The target is the competence protein ComFB from Gammaproteobacteria, or possibly one domain of it. The site is a helical surface that mixes hydrophobic and charged side chains, and the binder is a nanobody.

Target sequence: MRLDNSIHNYYEHLVLDYINLHFEEDLSDNYISDLICLTLNKLPPKYIRHEVDMAFYLPQVERLEMEGKVDKAIQEAQLFLKDAYPSKS

Starting nanobody: QVQLVESGGGLVQAGGSLRLSCAVSGRTRGIRLMGWFRQAPGKEREFVATISVIFGSTLYADSVKGRFTISRDTAKNMVFLQMNSLKIEDTALYYCAVGLTSFTGYEIEESDFDYWGQGTQVTVSS

Folding the sequences together gives this model.
Amino acid sequence: MRLDNSIHNYYEHLVLDYINLHFEEDLSDNYISDLICLTLNKLPPKYIRHEVDMAFYLPQVERLEMEGKVDKAIQEAQLFLKDAYPSKS
Amino acid sequence: QVQLVESGGGLVQAGGSLRLSCAVSGRTRGIRLMGWFRQAPGKEREFVATISVIFGSTLYADSVKGRFTISRDTAKNMVFLQMNSLKIEDTALYYCAVGLTSFTGYEIEESDFDYWGQGTQVTVSS
Repeated sequence: MRLDNSIHNYYEHLVLDYINLHFEEDLSDNYISDLICLTLNKLPPKYIRHEVDMAFYLPQVERLEMEGKVDKAIQEAQLFLKDAYPSKS
Repeated sequence: QVQLVESGGGLVQAGGSLRLSCAVSGRTRGIRLMGWFRQAPGKEREFVATISVIFGSTLYADSVKGRFTISRDTAKNMVFLQMNSLKIEDTALYYCAVGLTSFTGYEIEESDFDYWGQGTQVTVSS
């Protein structure tokens, strides 16, 4: 049996949404890639095949909890990256 | 040092509508949750609705689902509670609250919120 290319981690979706909503477009590709990698490695696995199932069948309290985990993980990754990426003035 | 000021309460007949507003000022950059609680006379304060500041996701108490809608105005740091199809049992003092910590629990609790308004009275008559 082969792994279906449609299988993906739902937390990737949430992390990308967070970044698109709250980060400025002028950040470097290297910084964003490091941020995504560090953030996802702090999150538990949540593999899915059908994104619509998460949109319609995920209990709202669980969605809020997953979003909170993403927020916390991103804040921790940003703090870590401050030392590696000094001020961009 | 966050300040919360509720408004929009009043007397309304059953089946009617009200819209509550909450103006949030002070150090607002760290706010992660905004929400509404209510306390009827002689009862414990109970959760009504919350909205995630970061993602915009909402959560409602079962007793208000389909009738109440929480929303926010990001530019003005305001949160709203639209209350439709009001029932006598919705009579309560309604509190606006905000939380500074990302929610990662199993249910919304008062401890998820760090700053509270003084409340606005909603009275539903028959």

On the target, the site spans L14 to H22 and Q60 to Q75. Numbering is sequential along each chain and follows no antibody scheme. Every structure and outcome here is a computational prediction, and nothing is measured. Each trial makes a substitution in the incumbent, the best design so far, and is compared with it.

Trial 1. What does S57N do in the binder's CDR2?

Result: It is strongly disfavored by the calculation. S57 hydrogen-bonds to target E67, whereas the asparagine variant has no reliably modelled binding position. The longer amide may not fit the geometry of that bond.

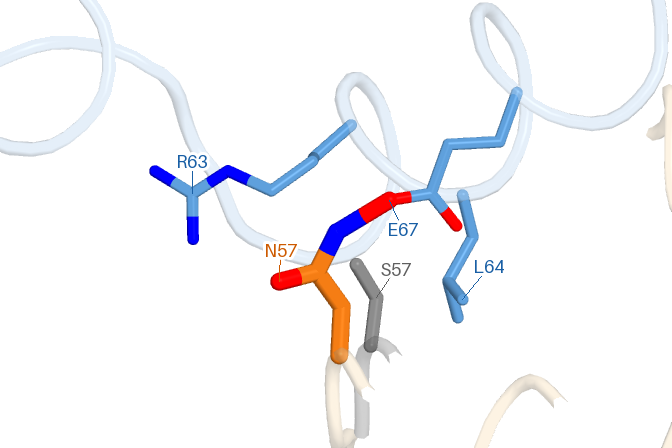
S57N near target R63, L64 and E67, with the old side chain gray, the new one orange and target residues blue. These views use one predicted model apiece and draw its polar contacts as dashes; the description keeps to bonds found in a majority of the models.

Trial 2. How does S102L fare in CDR3?

Result: The substitution is computed to be highly unfavorable. S102 rests against target G68 and D71 and hydrogen-bonds to D71. Leucine leaves the complex uncertain, perhaps because it is too bulky so close to the helix.

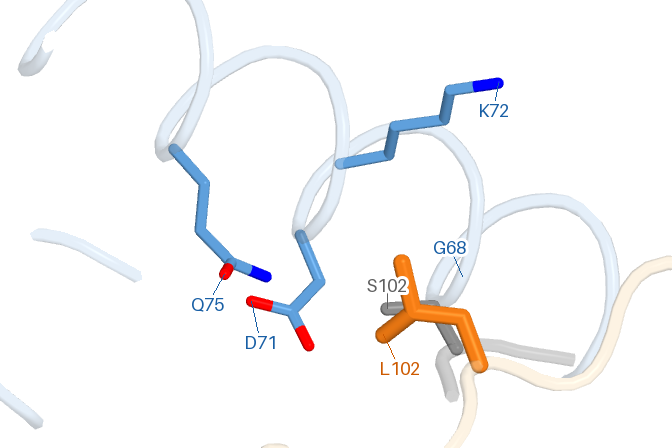
S102L with target G68, D71, K72 and Q75.

Trial 3. What about S102E at the same position?

Result: The calculation strongly disfavors it, and no dependable complex emerges. Glutamate would put a longer, negative side chain where serine bonds to target D71, so crowding and repulsion are both plausible.

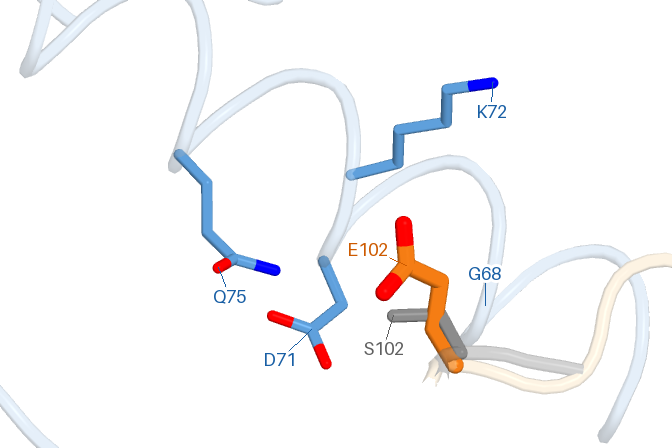
S102E with target G68, D71, K72 and Q75.

Trial 4. What follows from S52Y in CDR2?

Result: Tyrosine is computed to be very unfavorable. S52 only grazes target L64 and E67, yet the variant cannot be placed reliably on the target. The gap there may be too narrow for a ring.

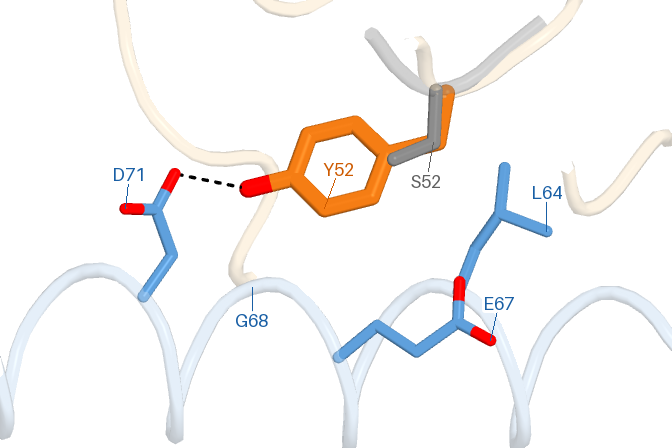
S52Y with target L64, E67, G68 and D71.

Trial 5. How is F103Y, in CDR3, judged?

Result: It is heavily disfavored by the calculation. F103 lies against target V61, L64 and E65, and adding a hydroxyl leaves the binding arrangement unresolved. This largely nonpolar patch may accommodate a polar tip poorly.

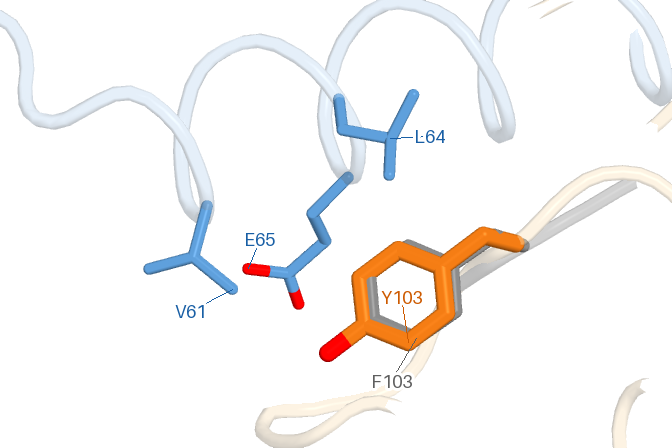
F103Y with target V61, L64 and E65.

Trial 6. What happens with S52K?

Result: Lysine is computed to be highly unfavorable. It could in principle pair with target E67, which serine brushes, but no credible complex forms. As with tyrosine, size is the likely obstacle.

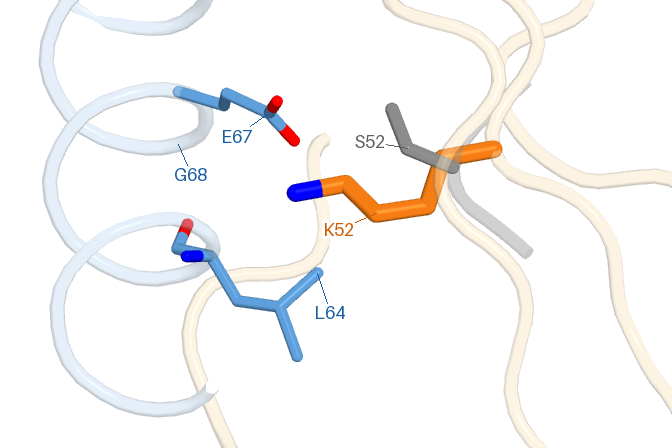
S52K with target L64, E67 and G68.

Trial 7. What is the effect of L59G in CDR2?

Result: It is computed to be about neutral, and the incumbent stays. Leucine covers target Q60, V61 and L64, while glycine only skims Q60 and L64. A new backbone hydrogen bond between binder Y60 and target Q60 may offset the lost packing.

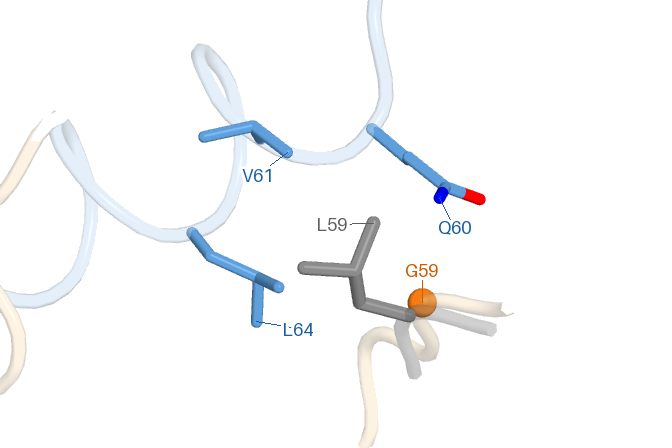
L59G with target Q60, V61 and L64.

Trial 8. How does R32L fare in CDR1?

Result: The calculation strongly disfavors it. R32 makes a salt bridge with target D71 and a hydrogen bond to Q75. Leucine can supply neither, which probably explains why the modelled complex becomes unreliable.

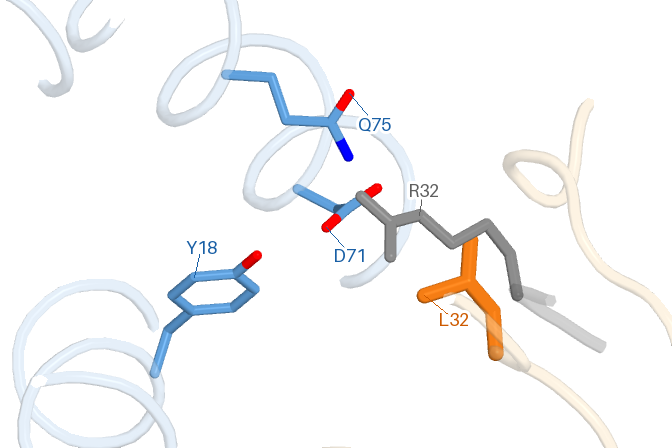
R32L with target Y18, D71 and Q75.

Trial 9. What does S102P do?

Result: Proline is favored by the calculation and joins the incumbent. It gives up serine's hydrogen bond to target D71, but keeps contact with G68 and D71 and reaches K72. That bond is thus dispensable. A compact ring probably fits where leucine and glutamate cannot, and it may also stiffen the loop.

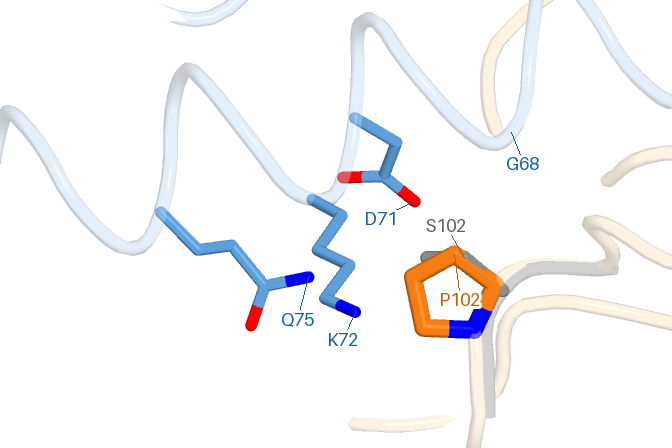
S102P with target G68, D71, K72 and Q75.

Trial 10. With P102 in place, what comes of I54A in CDR2?

Result: It is computed to be favorable and is carried forward. Isoleucine leans on target Y18 and H22, whereas alanine leans on Y18 and D71; the backbone hydrogen bond to H22 survives. Binder F55 also picks up target V70, a contact it has in the starting model too. The smaller side chain may let the loop settle closer.

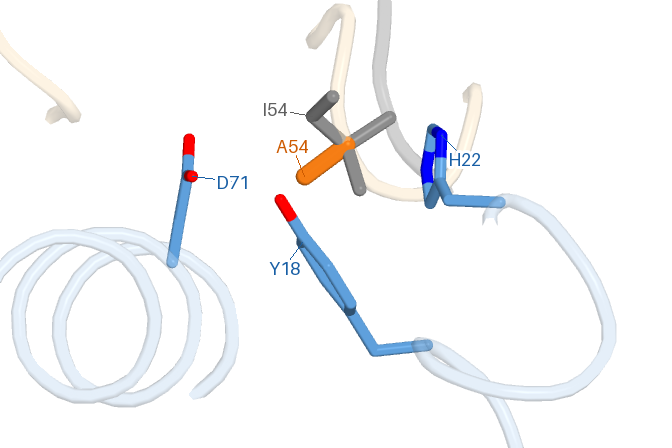
I54A with target Y18, H22 and D71.

Trial 11. How does Y106V, in CDR3, compare?

Result: The calculation is essentially indifferent, so Y106 remains. Both side chains make only glancing contact with target V61, suggesting a peripheral position.

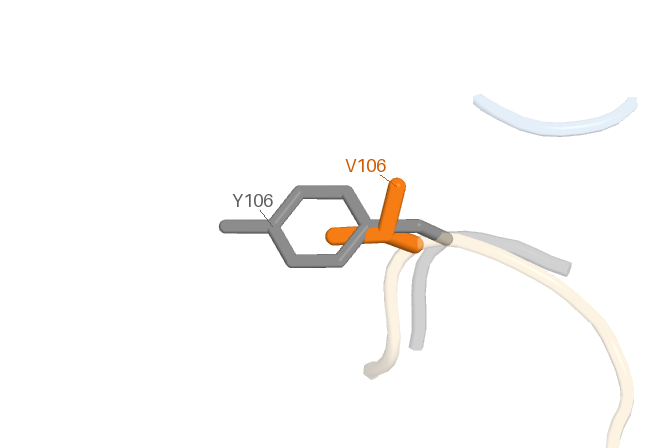
Y106V, with no target residue close enough to be drawn.

Trial 12. What follows from F55E in CDR2?

Result: Glutamate is computed to be very unfavorable. F55 nestles among target L14, Y18, E67 and V70, and the variant has no trustworthy placement. Trading a hydrophobic ring for a negative charge beside E67 likely costs packing and adds repulsion.

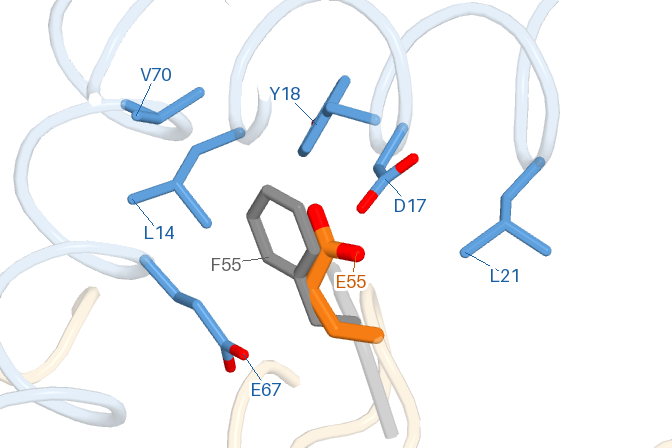
F55E with target L14, D17, Y18, L21, E67 and V70.

Trial 13. What is the effect of M34D in CDR1?

Result: It is computed to be roughly neutral and is not kept. Neither methionine nor aspartate touches the target consistently, so the interface has little to respond to.

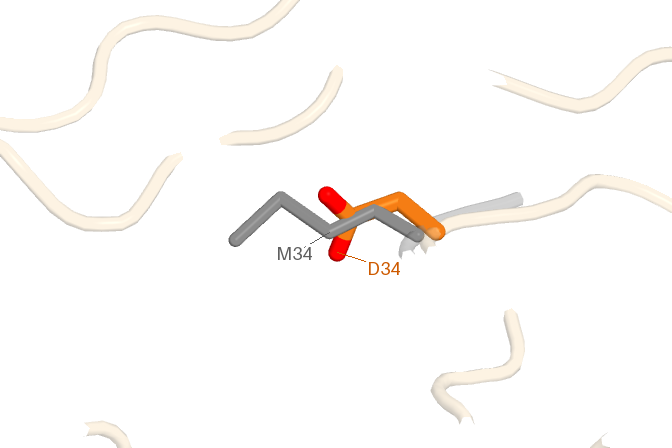
M34D, with no target residue close enough to be drawn.

Trial 14. How does S57D fare?

Result: It is disfavored by the calculation. Aspartate still touches target E67, but serine's hydrogen bond gives way to neighboring negative charges. Since neutral asparagine also loses, charge is probably only part of the problem, and the small hydroxyl seems to matter.

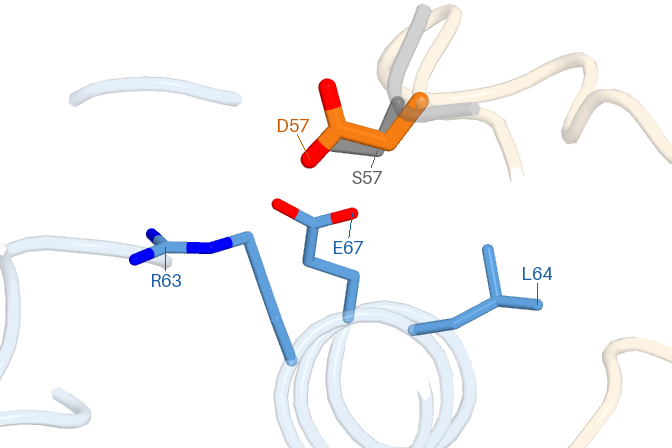
S57D with target R63, L64 and E67.

Trial 15. What happens with L59R?

Result: The substitution is computed to be highly unfavorable. Arginine keeps leucine's contacts with target V61 and L64 and hydrogen-bonds to the V61 backbone, but no longer lies against Q60. Meanwhile, binder F103 loses target V61 and E65. Because glycine is tolerated here, the cost more likely comes from disturbing F103 than from removing leucine.

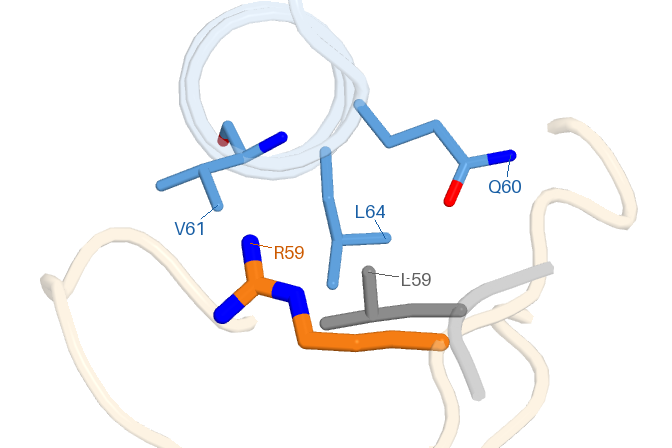
L59R with target Q60, V61 and L64.

Trial 16. What does S52A do?

Result: The calculation favors alanine, which joins P102 and A54 in the incumbent. It still brushes target L64 but no longer E67, and binder F55 gains contact with target D17. Together with the tyrosine and lysine results, this suggests a tight space suited to a small, nonpolar group.

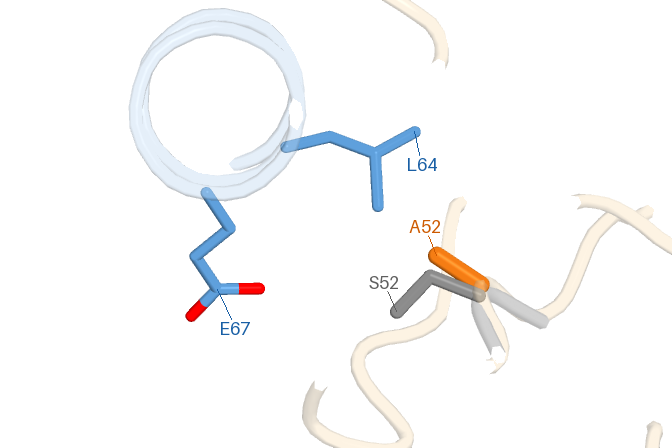
S52A with target L64 and E67.

Trial 17. How does F103Y fare in this incumbent?

Result: It is computed to be unfavorable, though less severely than in trial 5. Tyrosine holds on to target L64 but loses phenylalanine's contacts with V61 and E65, suggesting that the hydroxyl displaces the ring. F103 stays.

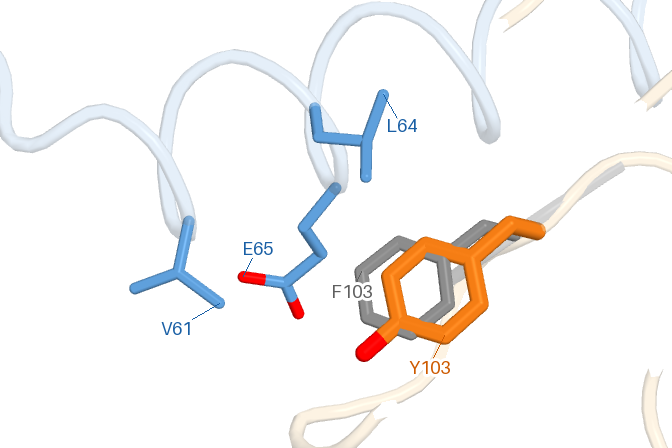
F103Y with target V61, L64 and E65.

The best design overall is S52A+I54A+S102P. It is strongly favored over the start by the calculation, and its interface is predicted with confidence.

Final nanobody: QVQLVESGGGLVQAGGSLRLSCAVSGRTRGIRLMGWFRQAPGKEREFVATIAVAFGSTLYADSVKGRFTISRDTAKNMVFLQMNSLKIEDTALYYCAVGLTPFTGYEIEESDFDYWGQGTQVTVSS

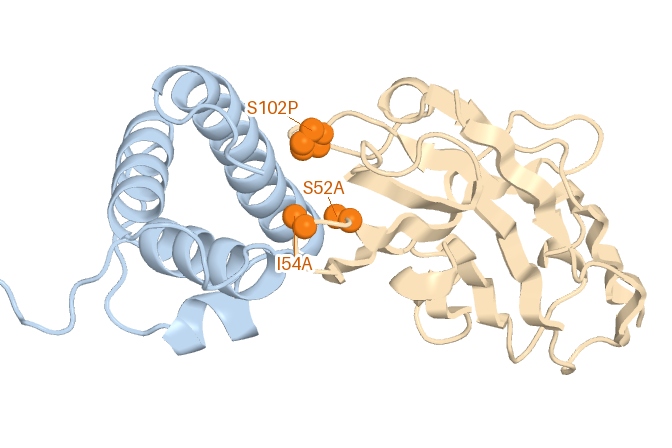
The final complex, with the target pale blue, the binder pale orange and side chains that differ from the start as orange spheres.

For this target, the predictions favor two phenylalanines on the binder: F55 against target L14, D17, Y18, E67 and V70, and F103 against V61, L64 and E65. They favor binder R32, which in the final model pairs with target D71 and hydrogen-bonds to Y18, and binder S57 as a small hydrogen-bond partner for E67. Elsewhere they favor compact side chains on the binder: alanine at 52, alanine at 54 with its backbone bonded to target H22, and proline at 102 against target G68, D71 and K72. Binder T104 also contacts target G68 and K69 but is untested.

Binder position 59 accepts leucine or glycine, while 34 and 106 tolerate the substitutions tried. The predictions argue against large side chains at binder positions 52 and 102, acidic ones at 55 and 57, asparagine at 57, arginine at 59, tyrosine at 103 and leucine in place of R32.